# Mutating a helical minibinder against the thioesterase PaaI

A loop phenylalanine, set between a proline and a run of acidic residues, was the landmark of this site on the acyl-coenzyme A thioesterase PaaI. A 73-residue minibinder faced it with two helices. All structures were computer models, and every effect on binding was predicted from them, with nothing measured.

Target sequence: MMHAARLNADELANACARVMWDDDQASQRLGMTLDQIAPGTATISMAITPEMTNGHGTCHGGYIFTLADSAFAFACNSYNQRAVAQHCSVTYIAPAFEGDRLTAMASEISRRGRGGIYDIRITNQRGEHVAEFRGHSRTVKGTHLPQPDGES

Starting binder: SSSSSISSSDDEAIERALRVLHKINRKVMKRVYAAKKKVKAGIDVKKNKRLIAKLQKISYKLNDLRYKLMDLQ

The predicted pose of the binder on its target:
Amino acid sequence: MMHAARLNADELANACARVMWDDDQASQRLGMTLDQIAPGTATISMAITPEMTNGHGTCHGGYIFTLADSAFAFACNSYNQRAVAQHCSVTYIAPAFEGDRLTAMASEISRRGRGGIYDIRITNQRGEHVAEFRGHSRTVKGTHLPQPDGES
Amino acid sequence: SSSSSISSSDDEAIERALRVLHKINRKVMKRVYAAKKKVKAGIDVKKNKRLIAKLQKISYKLNDLRYKLMDLQ
Repeated sequence: MMHAARLNADELANACARVMWDDDQASQRLGMTLDQIAPGTATISMAITPEMTNGHGTCHGGYIFTLADSAFAFACNSYNQRAVAQHCSVTYIAPAFEGDRLTAMASEISRRGRGGIYDIRITNQRGEHVAEFRGHSRTVKGTHLPQPDGES
Repeated sequence: SSSSSISSSDDEAIERALRVLHKINRKVMKRVYAAKKKVKAGIDVKKNKRLIAKLQKISYKLNDLRYKLMDLQ
């Protein structure tokens, strides 16, 4: 059993992400890949498939939201403290089409007490801006990895 | 000097072009999915991975053109 106290911050973030990813059926079924994890950051990408699109080959906004939400979840859970989404908002800037590969880059804006604020930028394969997402997280009881003394 | 706006007939031509590009891209992506099924089944894996990469690049170029046409509107 891996204990959090034996890990530096980068190792801890990646270990938390591994635990979360193994059970993340939503992200896996949508074909997401976990590209990079660091403390308070996550990069996740996803190819746009025909099942995600309308009759004109344009990706439904809900799939873009889900990609951003996944990156948000991995970023805010990178400190071995379980965190959940409390409020999320998205602004769609450009369409995405079948065959595109979208990348969500989550960055921590603020983490204070039990609350966190994260910005998630979504770009396509040419770096064009597709959407901006802001997530507000709240920590809850529990950890992803066993932790020595203090909190459960 | 030219106007910064386009006519309604130019908008219609752009919309027709976007529909054609969508249909071509859908055909390209169908071939991508067929090649991906072969890779998953272990059939000609190296050949099909190369085909997937080539077709995916074509799809990116088709979608780039769709973005550029939309910018004219």

The first helix lay against target Pro50, His56 and Glu98. The second crossed target Pro95, Phe97 and Asp100 and reached Gln125 and Arg126. All mutations were in the binder, and each trial was compared with the parent, the best design up to that point.

## Trial 1: Y67R

Binder Tyr67 rested on target Pro95 and Phe97 and hydrogen-bonded to Asp100, Asn124 and the Pro95 backbone. Arginine was computed to be strongly favorable and entered the parent. It kept the packing and formed salt bridges with target Asp100 and Glu128, so a long, positive side chain probably suited this acidic patch.

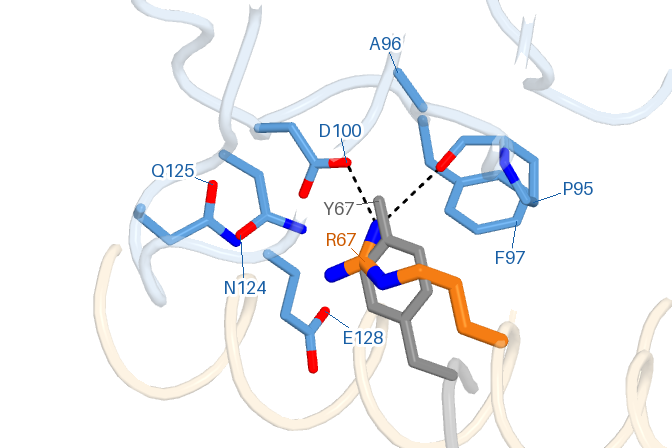
Y67R near target Pro95, Phe97, Asp100 and Glu128, with the old side chain gray, the new one orange and target residues blue. Here and below, any dashes link polar atoms that lie close in one sampled model; the text follows the consensus of the predictions, so the two can differ.

## Trial 2: N63R/D64E

Binder Asn63 touched target Phe97 and hydrogen-bonded to Asp100 and the Glu98 backbone, while Asp64 paired with target Arg126. The two mutations were computed to be very unfavorable. No reliable pose emerged, perhaps because arginine could not reproduce asparagine's short-range bonds.

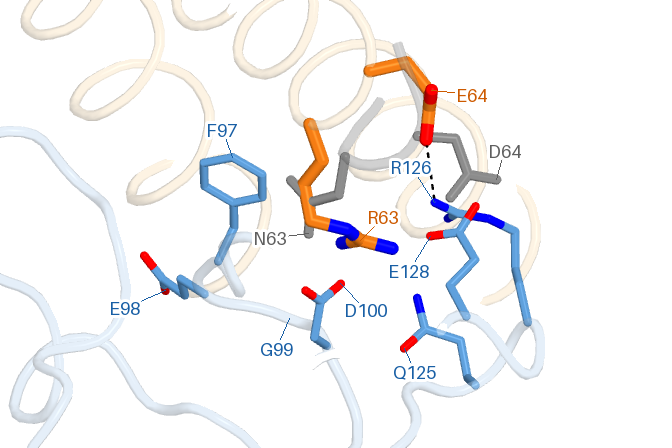
N63R/D64E near target Phe97, Asp100 and Arg126.

## Trial 3: R67I

Binder Arg67 lay on target Pro95 and Phe97 and bridged Asp100 and Glu128. Isoleucine was computed to be unfavorable, so arginine stayed. Only the contact with target Phe97 survived, suggesting that this short, branched side chain lacked reach.

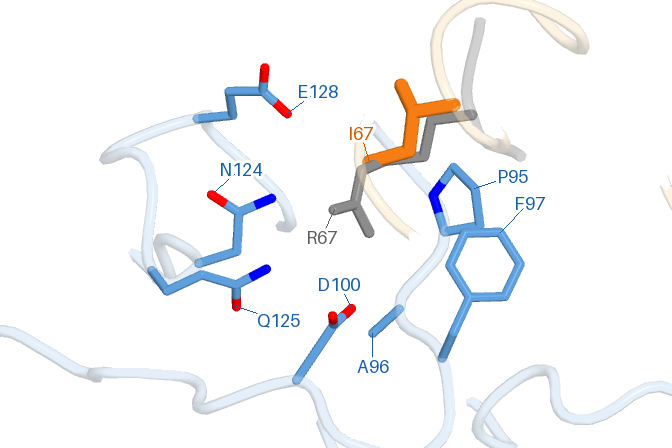
R67I near target Pro95, Phe97, Asp100 and Glu128.

## Trial 4: Y60D/D64L

Binder Tyr60 leaned on target Gln125, and Asp64 paired with target Arg126 but sat near the like-charged Glu128. Computed to be favorable, both mutations were carried forward. Asp60 took over the Arg126 salt bridge and hydrogen-bonded to Gln125, while Leu64 packed against Arg126. Moving the negative charge away from Glu128 plausibly helped, even though binder Arg67 lost target Phe97 and Asp100.

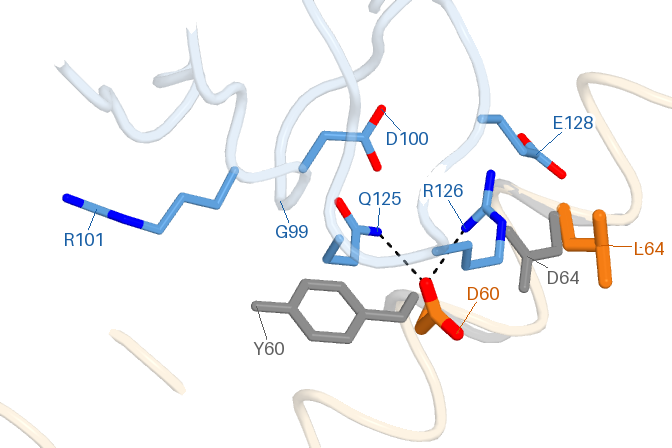
Y60D/D64L near target Gln125, Arg126 and Glu128.

## Trial 5: R26E/M29A/N63A/L64I

Binder Arg26 paired with target Glu98, Met29 covered Glu98 and Gly99, Asn63 bonded to Glu98 and Asp100, and Leu64 touched Arg126. This set was computed to be highly unfavorable. The pose became uncertain, possibly through charge repulsion at target Glu98 and the contacts lost to two alanines.

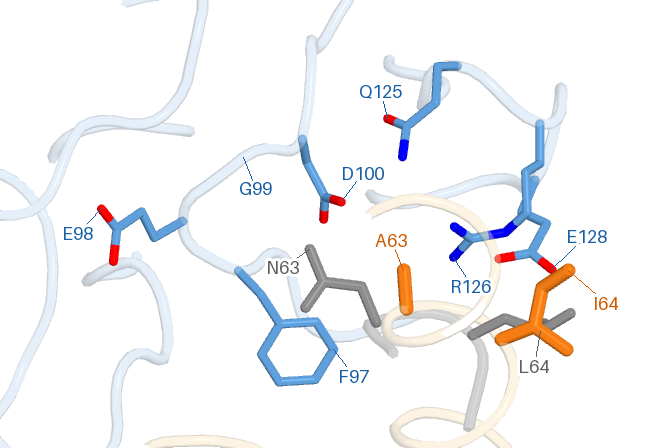
N63A/L64I, overlaid on the parent's pose, near target Phe97, Asp100 and Arg126.

## Trial 6: R26N

Binder Arg26 lay against target Pro50 and formed a salt bridge with Glu98. On its own, asparagine was computed to be unfavorable. It only grazed target Glu98, which suggested that arginine's length, charge or both mattered.

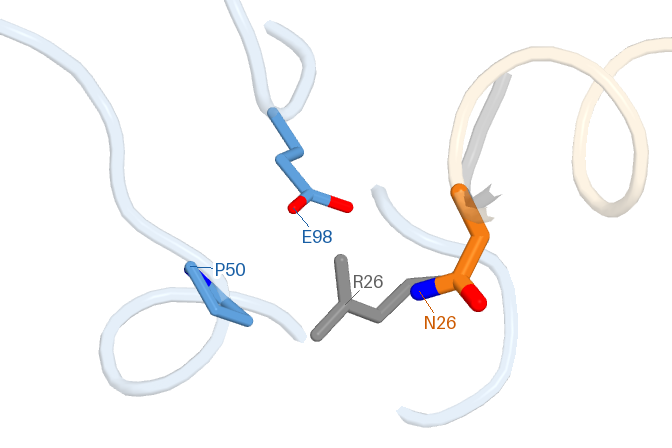
R26N near target Pro50 and Glu98.

## Trial 7: M29R/R66F

Binder Met29 covered target Glu98 and Gly99, and Arg66 touched Phe97 while bonding to the His56 backbone. The computed effect was sharply unfavorable. The model found no dependable placement. Phenylalanine cannot donate a side-chain hydrogen bond, though either mutation could have been responsible.

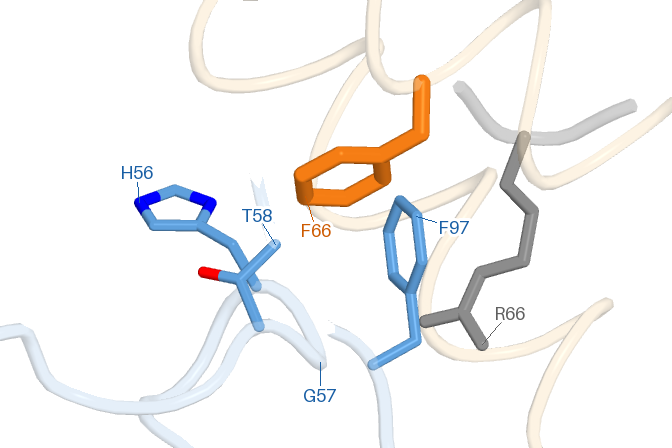
R66F near target His56, Gly57 and Phe97.

## Trial 8: H22M

Binder His22 sat against target His56 and Gly57. Methionine was computed to be about neutral and was not kept. It touched only target Gly57, and binder Arg66 moved its backbone partner from target His56 to Gly57, apparently an even exchange.

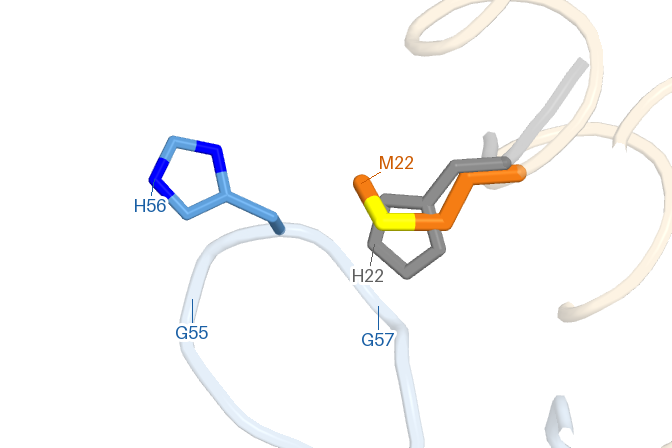
H22M near target His56 and Gly57.

## Trial 9: H22P/L62I/R67S/M70Y

Binder His22 met target His56 and Gly57, Leu62 had no steady partner, Arg67 met Pro95 and Glu128, and Met70 covered Pro95 and Phe97. Together the mutations were computed to make little difference, and the parent stood. Pro22 only brushed target His56, Ser67 hydrogen-bonded to Glu128, and Tyr70 kept methionine's partners. The salt bridge at 67 thus seemed replaceable, although gains and losses may have cancelled.

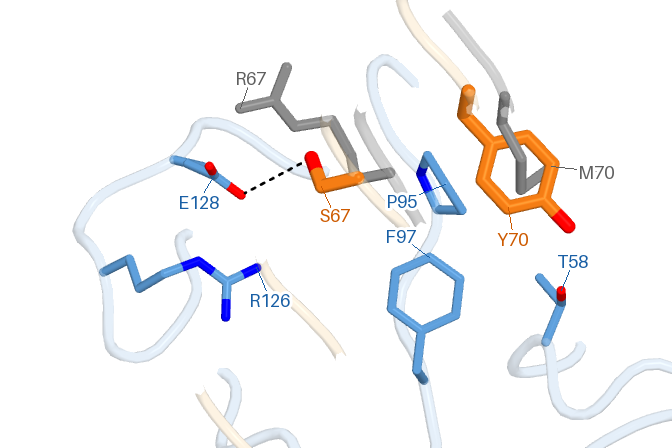
M70Y/R67S near target Pro95, Phe97 and Glu128.

## Trial 10: R19E/M29K/L64A/R66V

Binder Arg19 had no lasting contact. Met29 lay on target Glu98 and Gly99, Leu64 on Arg126, and Arg66 on Phe97 and the His56 backbone. The combination was computed to be strongly unfavorable. It gave no trustworthy pose, perhaps because three interface side chains were disturbed at once.

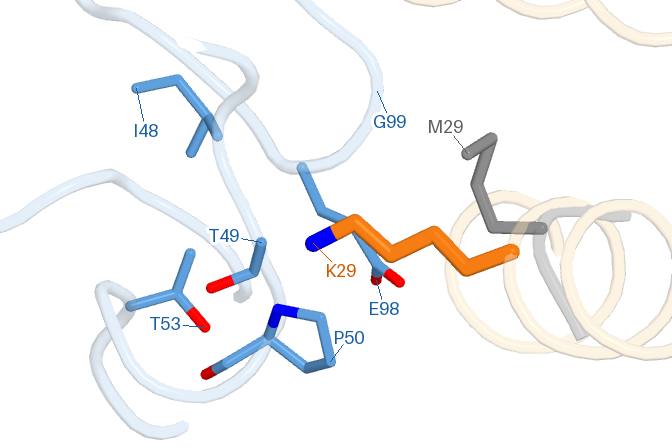
M29K, overlaid on the parent's pose, near target Pro50, Glu98 and Gly99.

## Trial 11: H22F/N63H

Binder His22 contacted target His56 and Gly57, while Asn63 bonded to Asp100 and the Glu98 backbone. A large unfavorable effect was computed. The binder had no well-defined position. Since position 22 had tolerated other residues, the bulkier ring at 63 was the likelier cause.

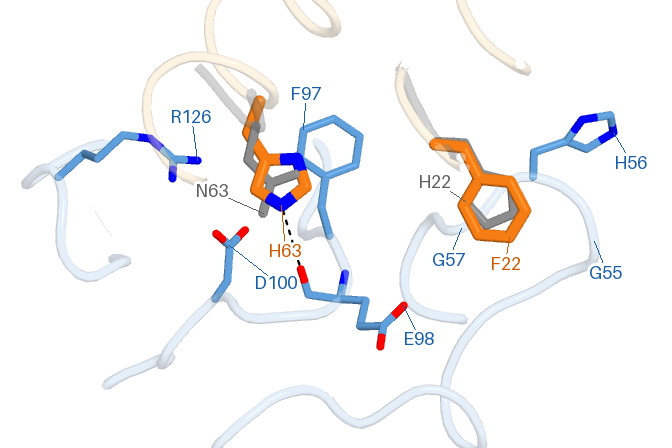
H22F/N63H near target His56, Phe97 and Asp100.

## Trial 12: Q56G/N63D

Binder Gln56 hydrogen-bonded to the target Gly99 backbone, and Asn63 to Glu98 and Asp100. This pair was computed to be very unfavorable. No convincing complex formed. Aspartate would face target Asp100 with a like charge and no hydrogen to donate, and glycine may have weakened the helix.

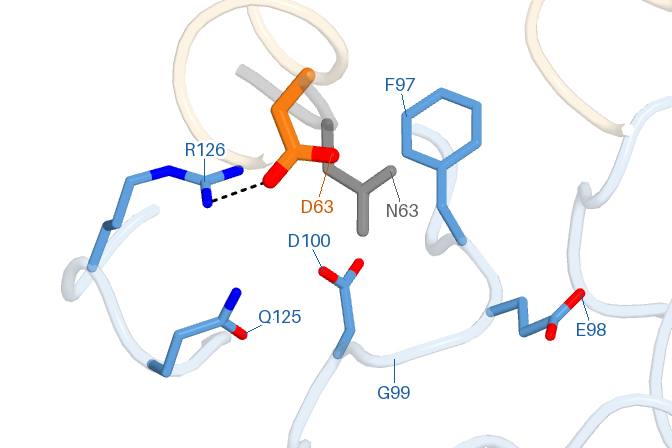
N63D near target Phe97, Glu98 and Asp100.

## Trial 13: H22W/K36Q/M70Y/D71E

Binder His22 touched target His56 and Gly57, and Met70 touched Pro95 and Phe97, while Lys36 and Asp71 had no steady partners. The set was computed to be favorable and became the parent. Trp22 kept both contacts, Tyr70 added target Thr58, and Gln36 and Glu71 remained unengaged. Binder Arg66 shifted to the target Gly57 backbone, and Arg67 left Pro95 for Glu128 packing and a His129 backbone bond. The larger rings may have covered the loops better, but no mutation was isolated.

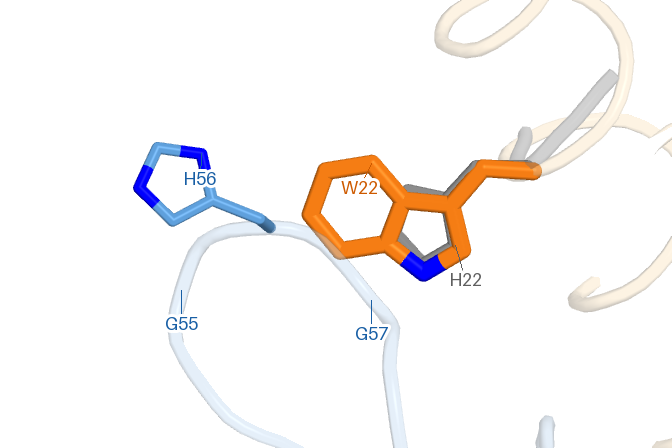
H22W near target His56 and Gly57.

## Trial 14: R26F/Y33R/Q56N/D60S

Binder Arg26 and Tyr33 held target Glu98, with Tyr33 also on Pro50. Gln56 grazed target Gly99, and Asp60 engaged Gln125 and Arg126. The result was computed to be heavily unfavorable. Phe26 scarcely reached target Glu98, Asn56 had no steady contact, and Ser60 offered Arg126 hydrogen bonds without a charge. New salt bridges, from binder Arg33 to target Glu51 and binder Arg66 to target Glu98, apparently did not compensate.

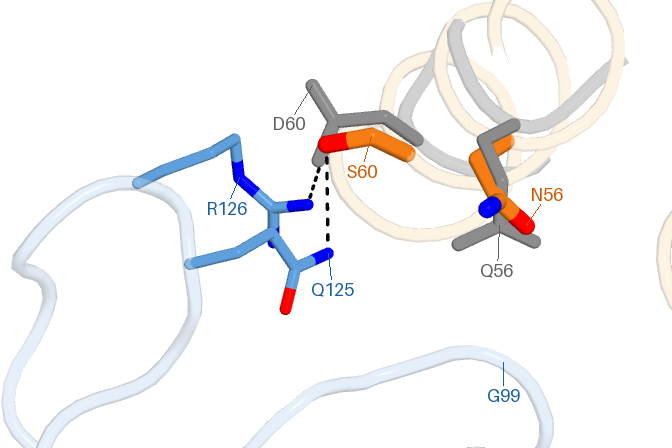
D60S/Q56N near target Gly99, Gln125 and Arg126.

## Trial 15: R26M/S59G/R66E/R67I

Binder Arg26 paired with target Glu98, Ser59 skimmed Glu98 and Gly99, Arg66 met Gly57 and Phe97, and Arg67 held Glu128 and His129. These changes were computed to be strongly unfavorable. The pose was unresolved, plausibly because three arginines were removed and an acid was added beside an acidic surface.

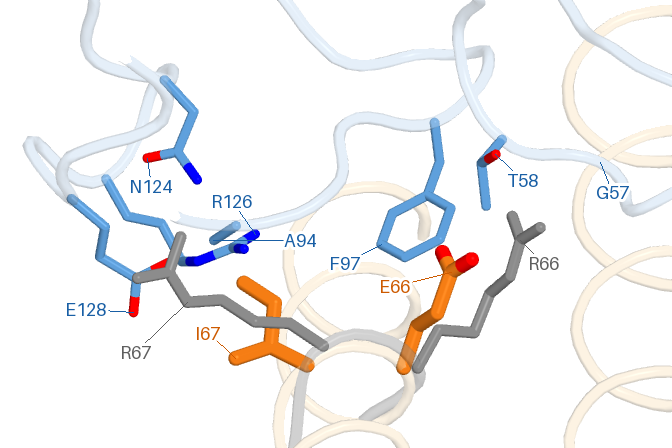
R67I/R66E, overlaid on the parent's pose, near target Gly57, Phe97 and Glu128.

## Trial 16: M29Q/Q56D/L64A/R67Q

Binder Met29 covered target Glu98 and Gly99, Gln56 brushed Gly99, Leu64 met Arg126, and Arg67 held Glu128 and His129. The computed outcome was unfavorable by a wide margin. Gln29 kept only target Glu98, Asp56 had no stable partner, Ala64 still touched Arg126, and Gln67 moved to Pro95. Several small losses may have added up.

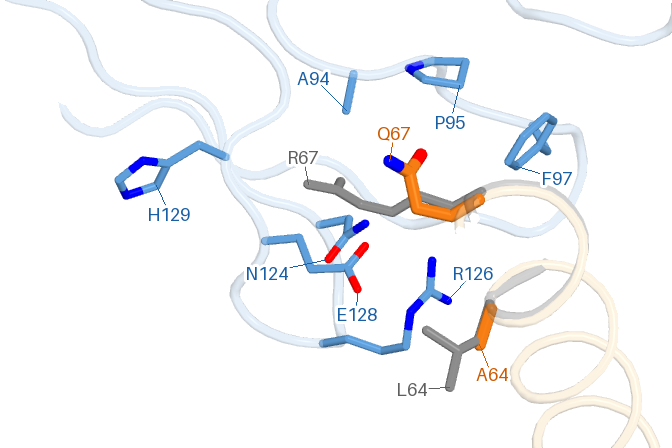
R67Q/L64A near target Pro95, Arg126 and Glu128.

## Trial 17: R67M

Binder Arg67 paired with target Glu128 and bonded to the His129 backbone. Methionine was computed to be roughly neutral, and arginine was retained. Met67 settled on target Ala94 and Pro95, suggesting that nonpolar packing by a long, flexible chain could replace the polar bonds.

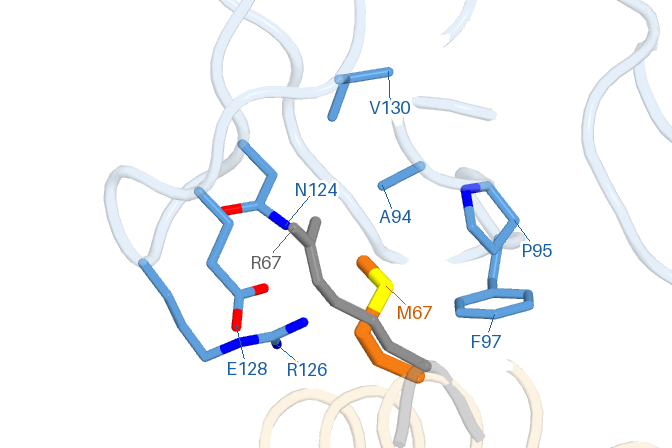
R67M near target Ala94, Pro95 and Glu128.

## Trial 18: R26I/Q56H/R67K/Y70E

Binder Arg26 and Arg67 paired with target Glu98 and Glu128, Gln56 grazed Gly99, and Tyr70 covered Thr58, Pro95 and Phe97. The four were computed to be highly unfavorable. The binder took a different pose, with Ile26 on target Glu11, Asn14 and Ala15 and Lys67 paired with target Asp22. Binder His56 and Glu70 had no steady contacts. Losing grip on both helices probably cost it the original site.

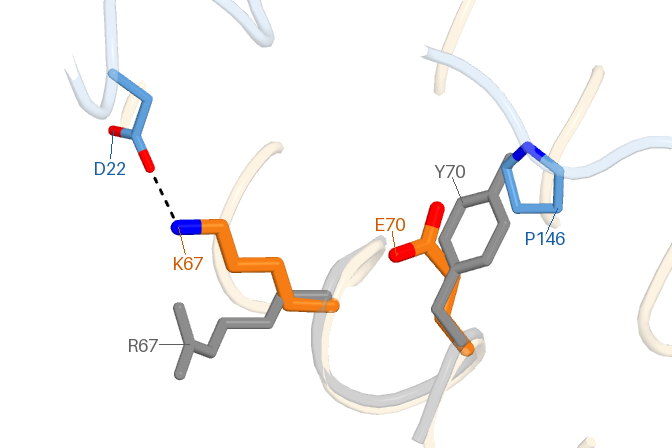
R67K/Y70E near target Asp22 and Pro146, with the parent overlaid on the variant's pose.

## Trial 19: M29Q/Y33F/N63E/R66K

Binder Met29 and Tyr33 flanked target Glu98, Asn63 bonded to Glu98 and Asp100, and Arg66 met Gly57 and Phe97. Here the effect was computed to be very unfavorable. No credible pose remained, perhaps because Glu63 would repel target Asp100 and Phe33 lacked the hydroxyl that had bonded to Glu98.

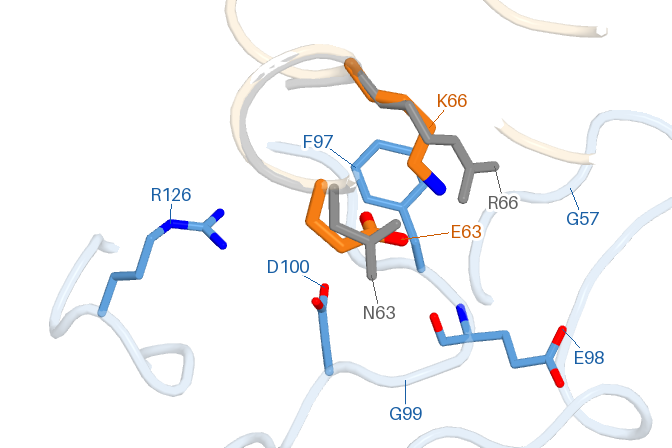
N63E/R66K, overlaid on the parent's pose, near target Gly57, Phe97 and Asp100.

## The resulting design

The best design came from trial 13 and carried H22W/K36Q/Y60D/D64L/Y67R/M70Y/D71E. It was computed to be far more favorable than the start, with a confidently modelled interface.

Final binder: SSSSSISSSDDEAIERALRVLWKINRKVMKRVYAAQKKVKAGIDVKKNKRLIAKLQKISDKLNLLRRKLYELQ

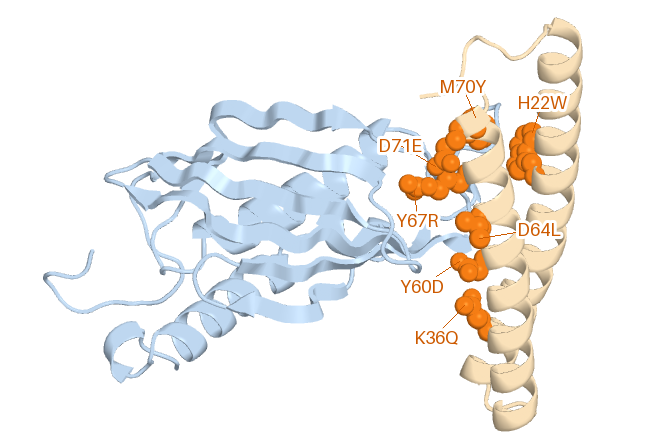
The final complex, with the target pale blue, the binder pale orange and the mutated side chains as orange spheres.

## What this target wants from a binder

The predictions favored surrounding the target's Phe97 to Asp100 stretch with hydrogen-bond donors and close packing. Binder Asn25, Arg26 and Tyr33 held target Glu98, Met29 covered Gly99, and the compact, neutral Asn63 bonded to both the Glu98 backbone and Asp100. Binder Arg66 linked target Phe97 to the Gly57 backbone. Every variant at 29, 63 or 66 was computed to be much worse, though always alongside other mutations.

Around that core, the models favored an acid at binder 60 with a nonpolar residue at 64 to flank target Arg126. Position 67 suited a long side chain, either arginine reaching target Glu128 or methionine on Ala94 and Pro95. Aromatic rings at 22 and 70 fitted over target His56 and Pro95, although their separate benefits were unproven.

The predictions argued against shortening binder Arg26, placing isoleucine at 67, bringing acids close to the target's Glu98, Asp100 or Glu128, and replacing several core contacts at once.